Student: The target is an archaeal MIP18 family-like domain-containing protein.

Target sequence: MSLDKKDVMRVLENVYDPEYPASIVEMGMVDEDSVEVGDGEVKVQFKPTTPFCPMGGLIGVLIRYALEKALNVKAEVRVKPGTHLNEAMVNTMINDEAQYKRVLGQLSDMGMLERCVKVK

Starting binder: QNQQQQERERRLRRKFKRLKRILRRIYGRRFNRRLERIIFQFYLRQPEYMEKMMESIDKELKKLQQ

Structure prediction before any mutation:
């Protein structure tokens, strides 16, 4: 069964902002135009609520976690270019495997995975 | 026995005070104690990310002064 953008959007609708009780889709952080689906791979760009967002990397890690868990794919998640002051740091935090695993482990310890990611 | 870790945490709390002031100005009333706790707990184990954020903010503030 091949993936399409609708499958990705269903997952993203179940990723929630840690601060506000709304999905990142409802908040306008991602949409179908921000999603690319390839052979066994998904690419997502997200726009943080402000360029100063201290949780931009945290949100990106939550998105990657949700996509890889629910769809069993490789996910490349990046901040939309020009929308965060620390774009490179955030993208590295999400996509460097050692940093991703370290941050993910911390989010798990904080209970953030259960609170913010509602995928089956 | 955790003197070194407690001293490190105190240094991070002092740096975090400056970040808190900046975030309160940006987010206003949305920067509550729950958000503050989440952000601090995150940076406690990732202090290099806090330092990088502060550097970027300092650069932006300097541009506005020119």
């Amino acid at each position: 069964m091949s993936l399409d953008k609708k499958d990705v959007m269903r997952v993203l609708e179940n990723v929630y902002d840690p601060e506000y009780p709304a999905s990142i889709v409802e908040m306008g952080m991602v949409d179908e135009d921000s999603v690319e689906v390839g052979d066994g791979e998904v690419k997502v760009q997200f726009k943080p609520t402000t360029p100063f967002c201290p949780m931009g990397g945290l949100i990106g890690v939550l998105i990657r976690y949700a996509l890889e868990k629910a769809l069993n794919v490789k996910a490349e998640v990046r901040v939309k270019p020009g929308t965060h002051l620390n774009e490179a740091m955030v993208n590295t935090m999400i996509n460097d495997e050692a940093q991703y695993k370290r941050v993910l482990g911390q989010l798990s310890d904080m209970g953030m995975l259960e609170r913010c990611v509602k995928v089956k | 026995q955790n003197q070194q870790q407690q001293e490190r945490e105190r240094r991070l709390r002092r740096k975090f005070k400056r970040l808190k002031r900046i975030l309160r100005r940006i987010y206003g009333r949305r920067f509550n104690r729950r958000l503050e706790r989440i952000i601090f707990q995150f940076y406690l184990r990732q202090p290099e990310y806090m330092e990088k954020m502060m550097e970027s903010i300092d650069k932006e503030l300097k541009k506005l002064q020119q």

All structures and binding effects here are computed predictions, with nothing measured experimentally.

What does the first step, binder mutation Tyr43→His, do?

Tutor: Predicted affinity is essentially unchanged. Like tyrosine, histidine rests against target Pro54 and hydrogen-bonds to its backbone. Only improvements carry forward, so the starting design remains our baseline.

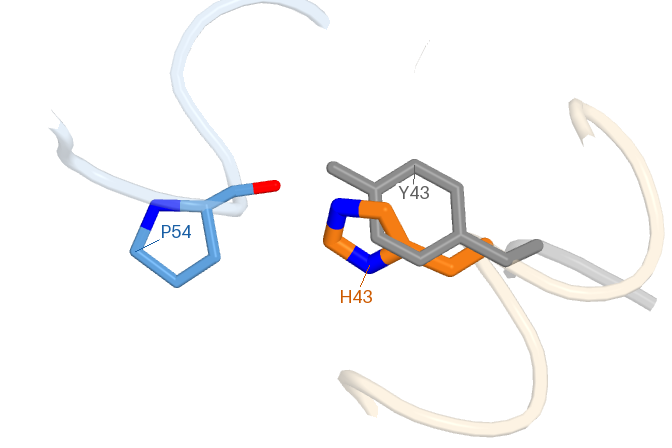
Tyr43→His beside target Pro54, with the old side chain gray, the new one orange and the target's residues blue. In every panel, a dashed line is a polar contact in that particular model; the text follows the consensus of the predictions, so the two can differ.

Student: What about Leu35→Tyr with Tyr49→Met?

Tutor: The pair is predicted to weaken binding. Leu35 touches target Glu19 and Met55, while Tyr49 lies against target Met89 and Met93 and hydrogen-bonds to Gln99 and Arg102. The variant has no reliable pose to show what replaces these contacts.

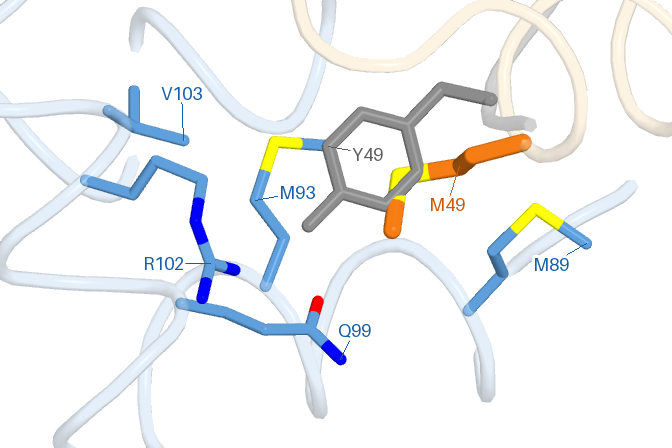
Tyr49→Met near target Met89, Met93, Gln99 and Arg102.

Student: And Gln41→Tyr with Phe42→Ser?

Tutor: Predicted affinity falls. Both original residues make backbone hydrogen bonds with target Gln106, and Phe42 also contacts target Met93 and Val103. Serine may be too small for that nonpolar patch, though the new arrangement is uncertain.

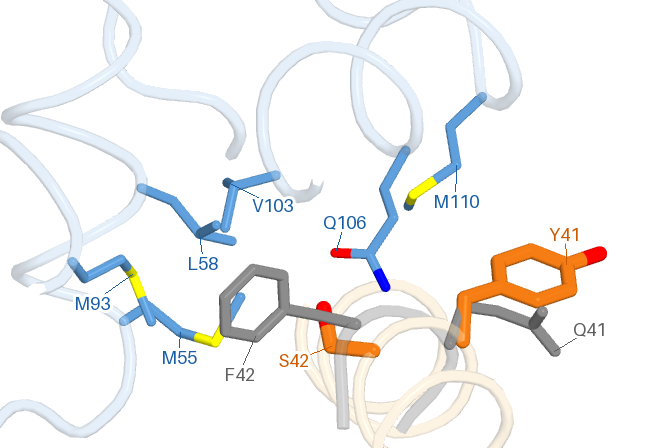
Gln41→Tyr and Phe42→Ser near target Met93, Val103 and Gln106.

Student: How does Phe42→Trp with Lys52→Glu fare?

Tutor: Predicted affinity rises sharply, and both mutations enter the baseline. Trp42 keeps target Met93 and Val103, gives up Gln106, and reaches Leu58, Leu107 and Met110. Glu52 still touches target Met89 but loses lysine's backbone hydrogen bond with Asn86. Elsewhere, binder Tyr27 switches its hydrogen bond from target Thr50 to Glu19. The larger ring probably fills the hydrophobic pocket better, but this step cannot separate the mutations' effects.

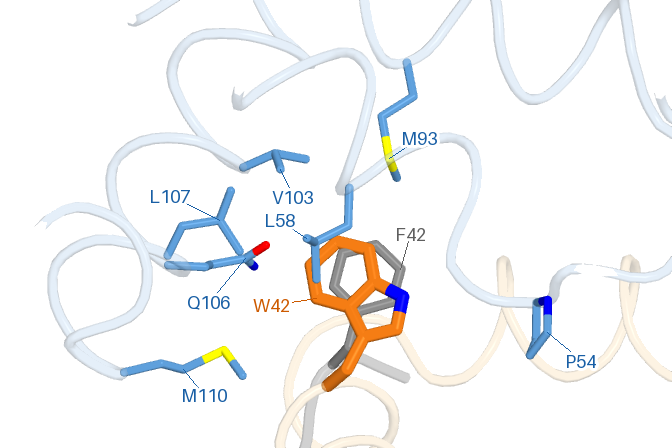
Phe42→Trp among target Leu58, Met93, Val103, Leu107 and Met110.

Student: What happens with Tyr27→Glu and Glu52→Asp?

Tutor: Predicted affinity decreases, and the binder sits differently. Position 27 trades target Glu19 and Pro54 for Tyr20, Thr49 and Thr50, while the shorter Asp52 loses target Met89. Repulsion between the new glutamate and target Glu19 may contribute.

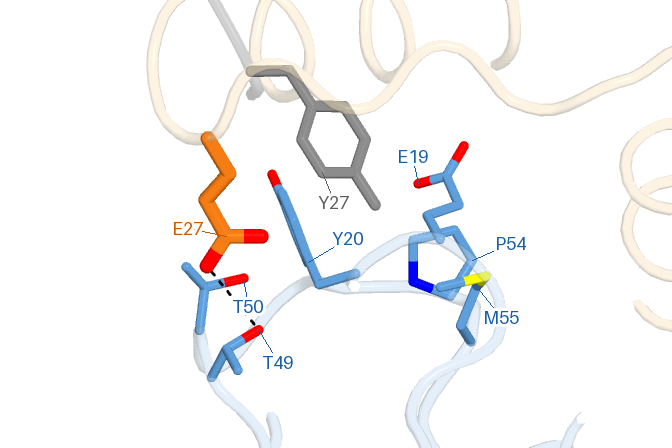
Tyr27→Glu near target Glu19, Tyr20, Thr49, Thr50 and Pro54.

Student: And Tyr27→Phe with Glu60→Ile?

Tutor: This is expected to be a much weaker binder, with no dependable placement. Phenylalanine lacks the hydroxyl that lets Tyr27 hydrogen-bond to target Glu19, and branched isoleucine may fit poorly where Glu60 meets target Phe52 and Leu85.

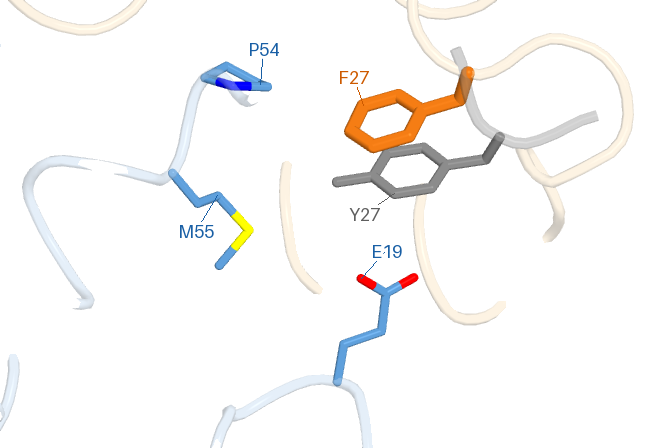
Tyr27→Phe near target Glu19, Pro54 and Met55.

Student: What about Leu23→Tyr with Gln46→Gly?

Tutor: Predicted affinity falls steeply. In the baseline, Leu23 touches target Pro54, while Gln46, in a loop, contacts target Met93 and hydrogen-bonds to Gln106. Tyrosine could crowd the proline and glycine could loosen the loop, but no trustworthy pose confirms either.

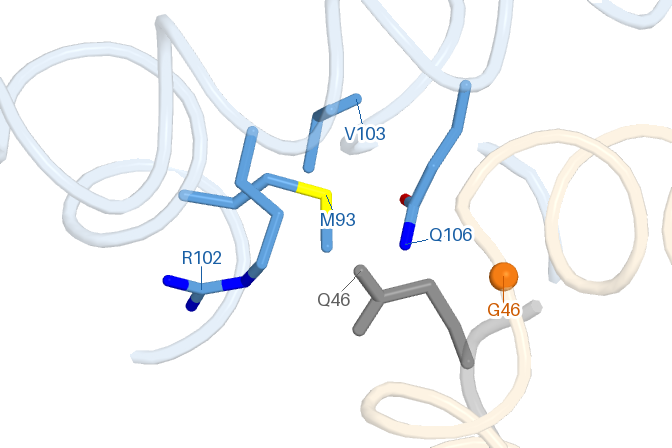
Gln46→Gly, overlaid on the baseline pose, near target Met93 and Gln106.

Student: How about Gln46→Ser with Met53→Asn?

Tutor: Together they are predicted to weaken binding greatly, leaving the pose unresolved. Met53, on the binder's third helix, nestles among target Pro54, His84, Asn86 and Met89. Both replacements are short and polar, and may not reach the old partners.

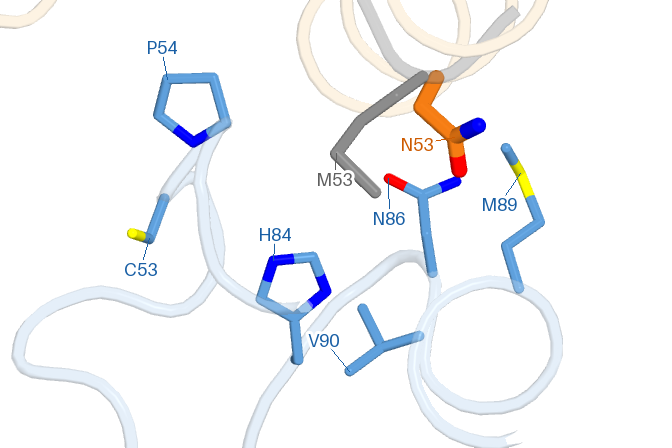
Met53→Asn, overlaid on the baseline pose, near target Pro54, His84, Asn86 and Met89.

Student: What do Leu35→Trp and Met53→Leu do?

Tutor: Predicted affinity decreases. Trp35 touches target Glu19, as leucine does, so its bulk gains no new partner. Leu53 keeps target Pro54 and Asn86 and adds Phe52, but loses His84 and Met89. Binder Tyr27 also shifts from target Glu19 back to Thr50. Either rearrangement could matter.

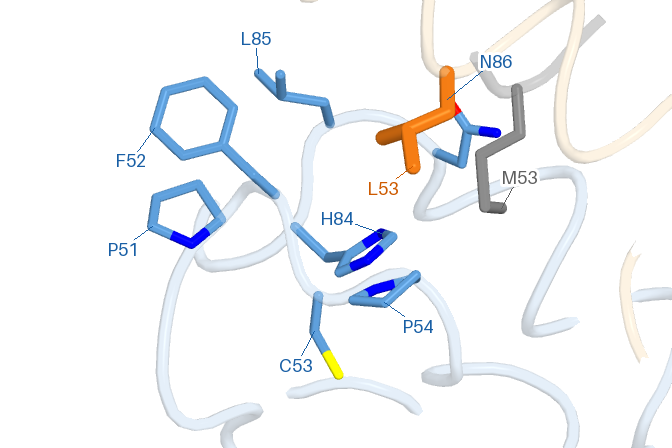
Met53→Leu near target Phe52, Pro54, His84 and Asn86.

Student: And Ile39→Ala with Ile57→Leu?

Tutor: The variant is expected to be a far weaker binder, and its contacts are uncertain. Ile39 ordinarily meets target Met55, and Ile57 meets target Phe52 and Leu85. Trimming one side chain and reshaping the other may spoil that hydrophobic fit.

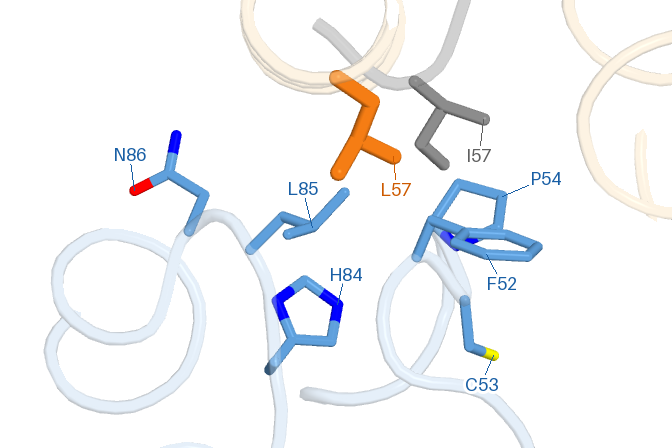
Ile57→Leu near target Phe52 and Leu85.

Student: What about Met53→His alone?

Tutor: Predicted affinity falls sharply, and no convincing pose emerges. A rigid, polar ring probably cannot follow flexible methionine into the space between target Pro54, His84 and Met89.

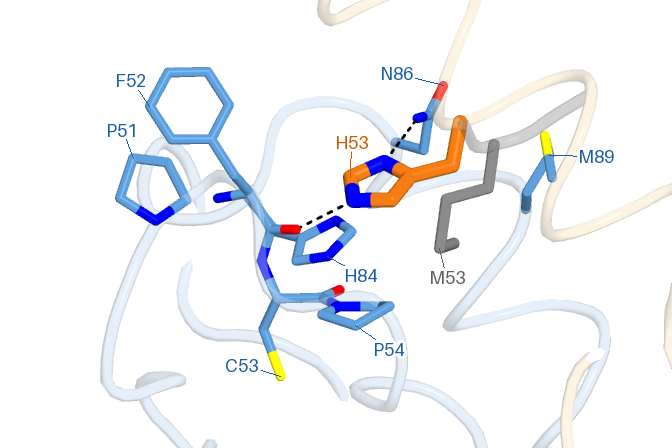
Met53→His near target Pro54, His84, Asn86 and Met89.

Student: How does Glu52→Lys with Ser56→Leu fare?

Tutor: This step is predicted to weaken binding severely. It restores the starting lysine beside target Met89 and removes the serine hydroxyl that hydrogen-bonds to target Asn86. Without a reliable structure, charge reversal, added bulk and the missing hydrogen bond all remain possible causes.

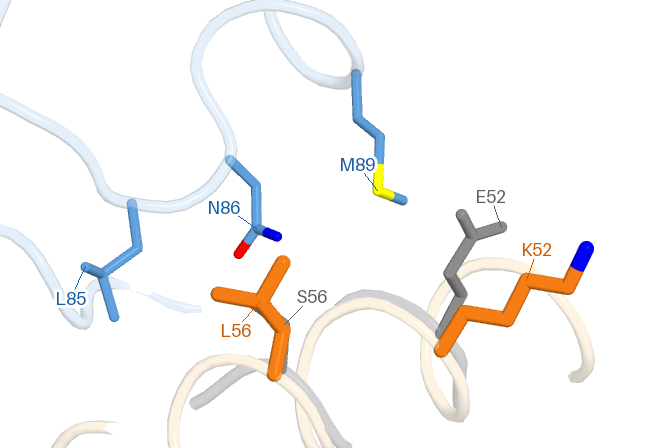
Glu52→Lys and Ser56→Leu, overlaid on the baseline pose, near target Leu85, Asn86 and Met89.

Student: And Met53→Gln?

Tutor: Predicted affinity decreases greatly, with the binder's position unclear. Glutamine roughly matches methionine's length and flexibility, which suggests that the site by target Pro54 and Met89 also needs nonpolar character.

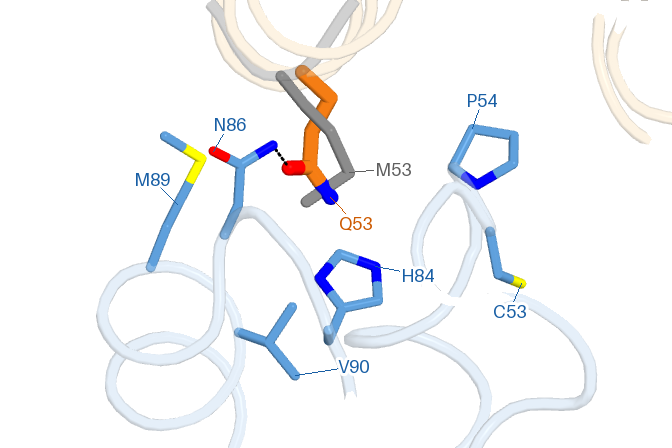
Met53→Gln near target Pro54, His84, Asn86 and Met89.

Student: What does Arg45→Tyr do?

Tutor: It is predicted to strengthen binding, and joins the baseline. On the binder's second helix, Tyr45 keeps arginine's packing against target Gln106 and Met110 and adds Asp109, though the backbone hydrogen bond with Gln106 goes. Binder Gln41 now touches target Met110, and binder Tyr49 hydrogen-bonds to the backbone of target Met89. A flat ring plausibly covers this helical surface better than a flexible arginine.

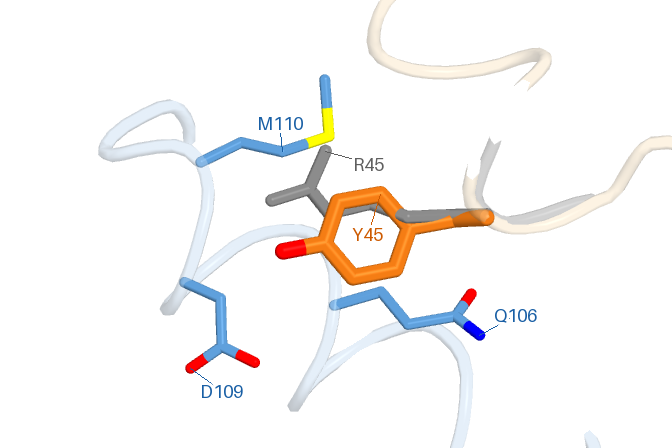
Arg45→Tyr near target Gln106, Asp109 and Met110.

Student: How about Trp42→Tyr with Ile57→Tyr?

Tutor: Predicted affinity falls a long way. A smaller, more polar ring may underfill Trp42's pocket among target Leu58, Met93, Val103 and Met110, while Tyr57 adds bulk by target Phe52 and Leu85. The modelled complex is too uncertain to tell which matters.

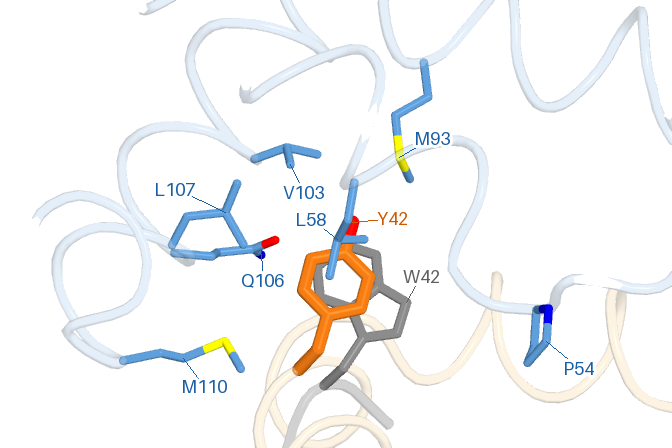
Trp42→Tyr, overlaid on the baseline pose, among target Leu58, Met93, Val103 and Met110.

Student: And Tyr49→Ile with Ile57→Tyr?

Tutor: That is expected to be a much weaker binder. Ile49 loses target Met93 and the hydrogen bond to Met89, which it now only grazes. Tyr57 keeps target Phe52 and Leu85 and adds hydrogen bonds to Asn86 and the Cys53 backbone, but binder Leu23, Gln41 and Tyr45 all lose contacts. The new hydrogen bonds apparently cannot repay the lost packing.

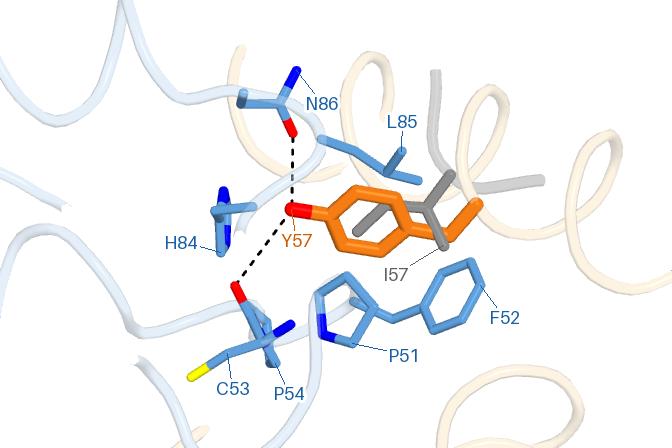
Ile57→Tyr near target Phe52, Cys53, Leu85 and Asn86.

Student: What happens with Tyr49→Met and Met53→Tyr?

Tutor: Predicted affinity decreases steeply, and the variant cannot be placed reliably. Both original residues touch target Met89, yet they seem not to be interchangeable: the swap removes a hydroxyl at binder position 49 and may overcrowd position 53.

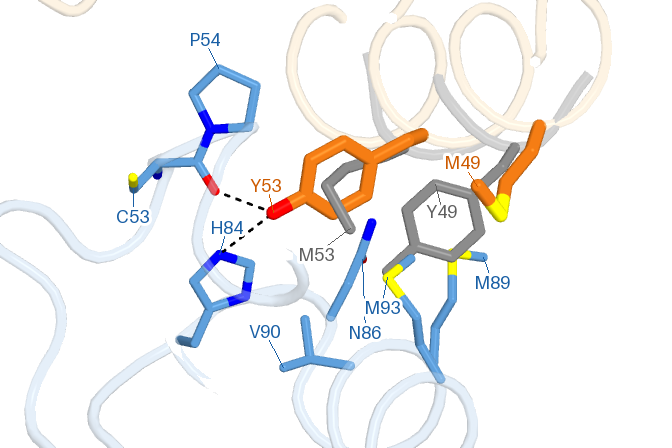
Tyr49→Met and Met53→Tyr near target Pro54, His84, Met89 and Met93.

Student: What about Leu19→Met with Leu64→Gln?

Tutor: Predicted affinity increases, so both are kept. Binder position 19 has no lasting target contact before or after, and Gln64 only brushes target Phe52, against which leucine packs. Elsewhere, binder Met50 gains target Pro54 and binder Tyr45 gains a backbone hydrogen bond with target Gln106, while binder Tyr49 loses its bond to target Met89. These contacts do not clearly explain the gain.

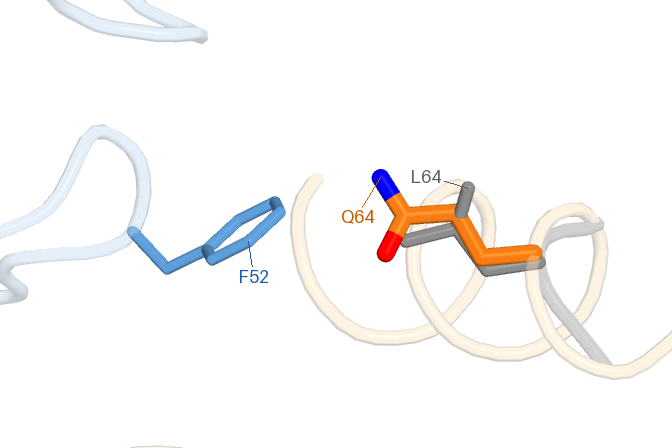
Leu64→Gln beside target Phe52.

Student: Which design comes out best overall?

Tutor: The one carrying Leu19→Met, Phe42→Trp, Arg45→Tyr, Lys52→Glu and Leu64→Gln. It is expected to be a far stronger binder than the start, and its interface is modelled with confidence.

Final sequence: QNQQQQERERRLRRKFKRMKRILRRIYGRRFNRRLERIIFQWYLYQPEYMEEMMESIDKELKKQQQ

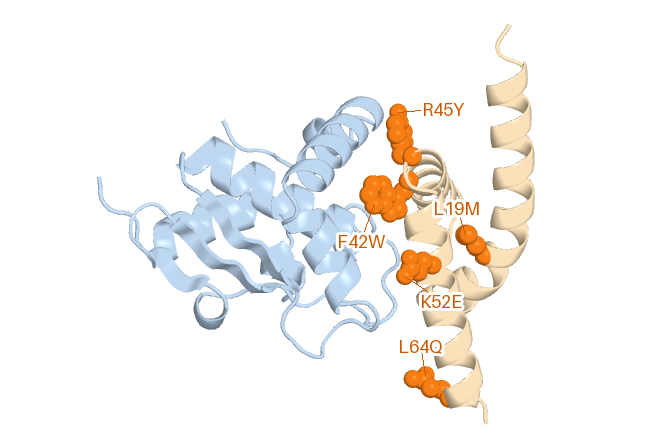
The final complex, with the target pale blue, the binder pale orange and side chains that differ from the start as orange spheres.

Student: So what does this target want from a binder?

Tutor: The predictions favor well-fitted hydrophobic packing with a few hydrogen bonds. On the binder's second helix, that means a large aromatic at 42 for the pocket of target Leu58, Met93, Val103, Leu107 and Met110, and tyrosine at 45 against target Gln106, Asp109 and Met110. On the third, it means tyrosine at 49 over target Met89 and Met93, flexible, nonpolar methionine at 53, and isoleucine at 57 beside target Phe52. Binder Tyr27 and Ser56 supply hydroxyls for target Glu19 and Asn86, while binder Leu23 and Ile39 cover target Pro54 and Met55.

The evidence is clearest for binder Tyr45 and Met53, since single mutations isolate them; the other preferences rest on paired changes. The predictions argue against polar replacements at binder position 53 and, more tentatively, against shrinking 42 or 49, enlarging 57, or removing the hydroxyls at 27 and 56.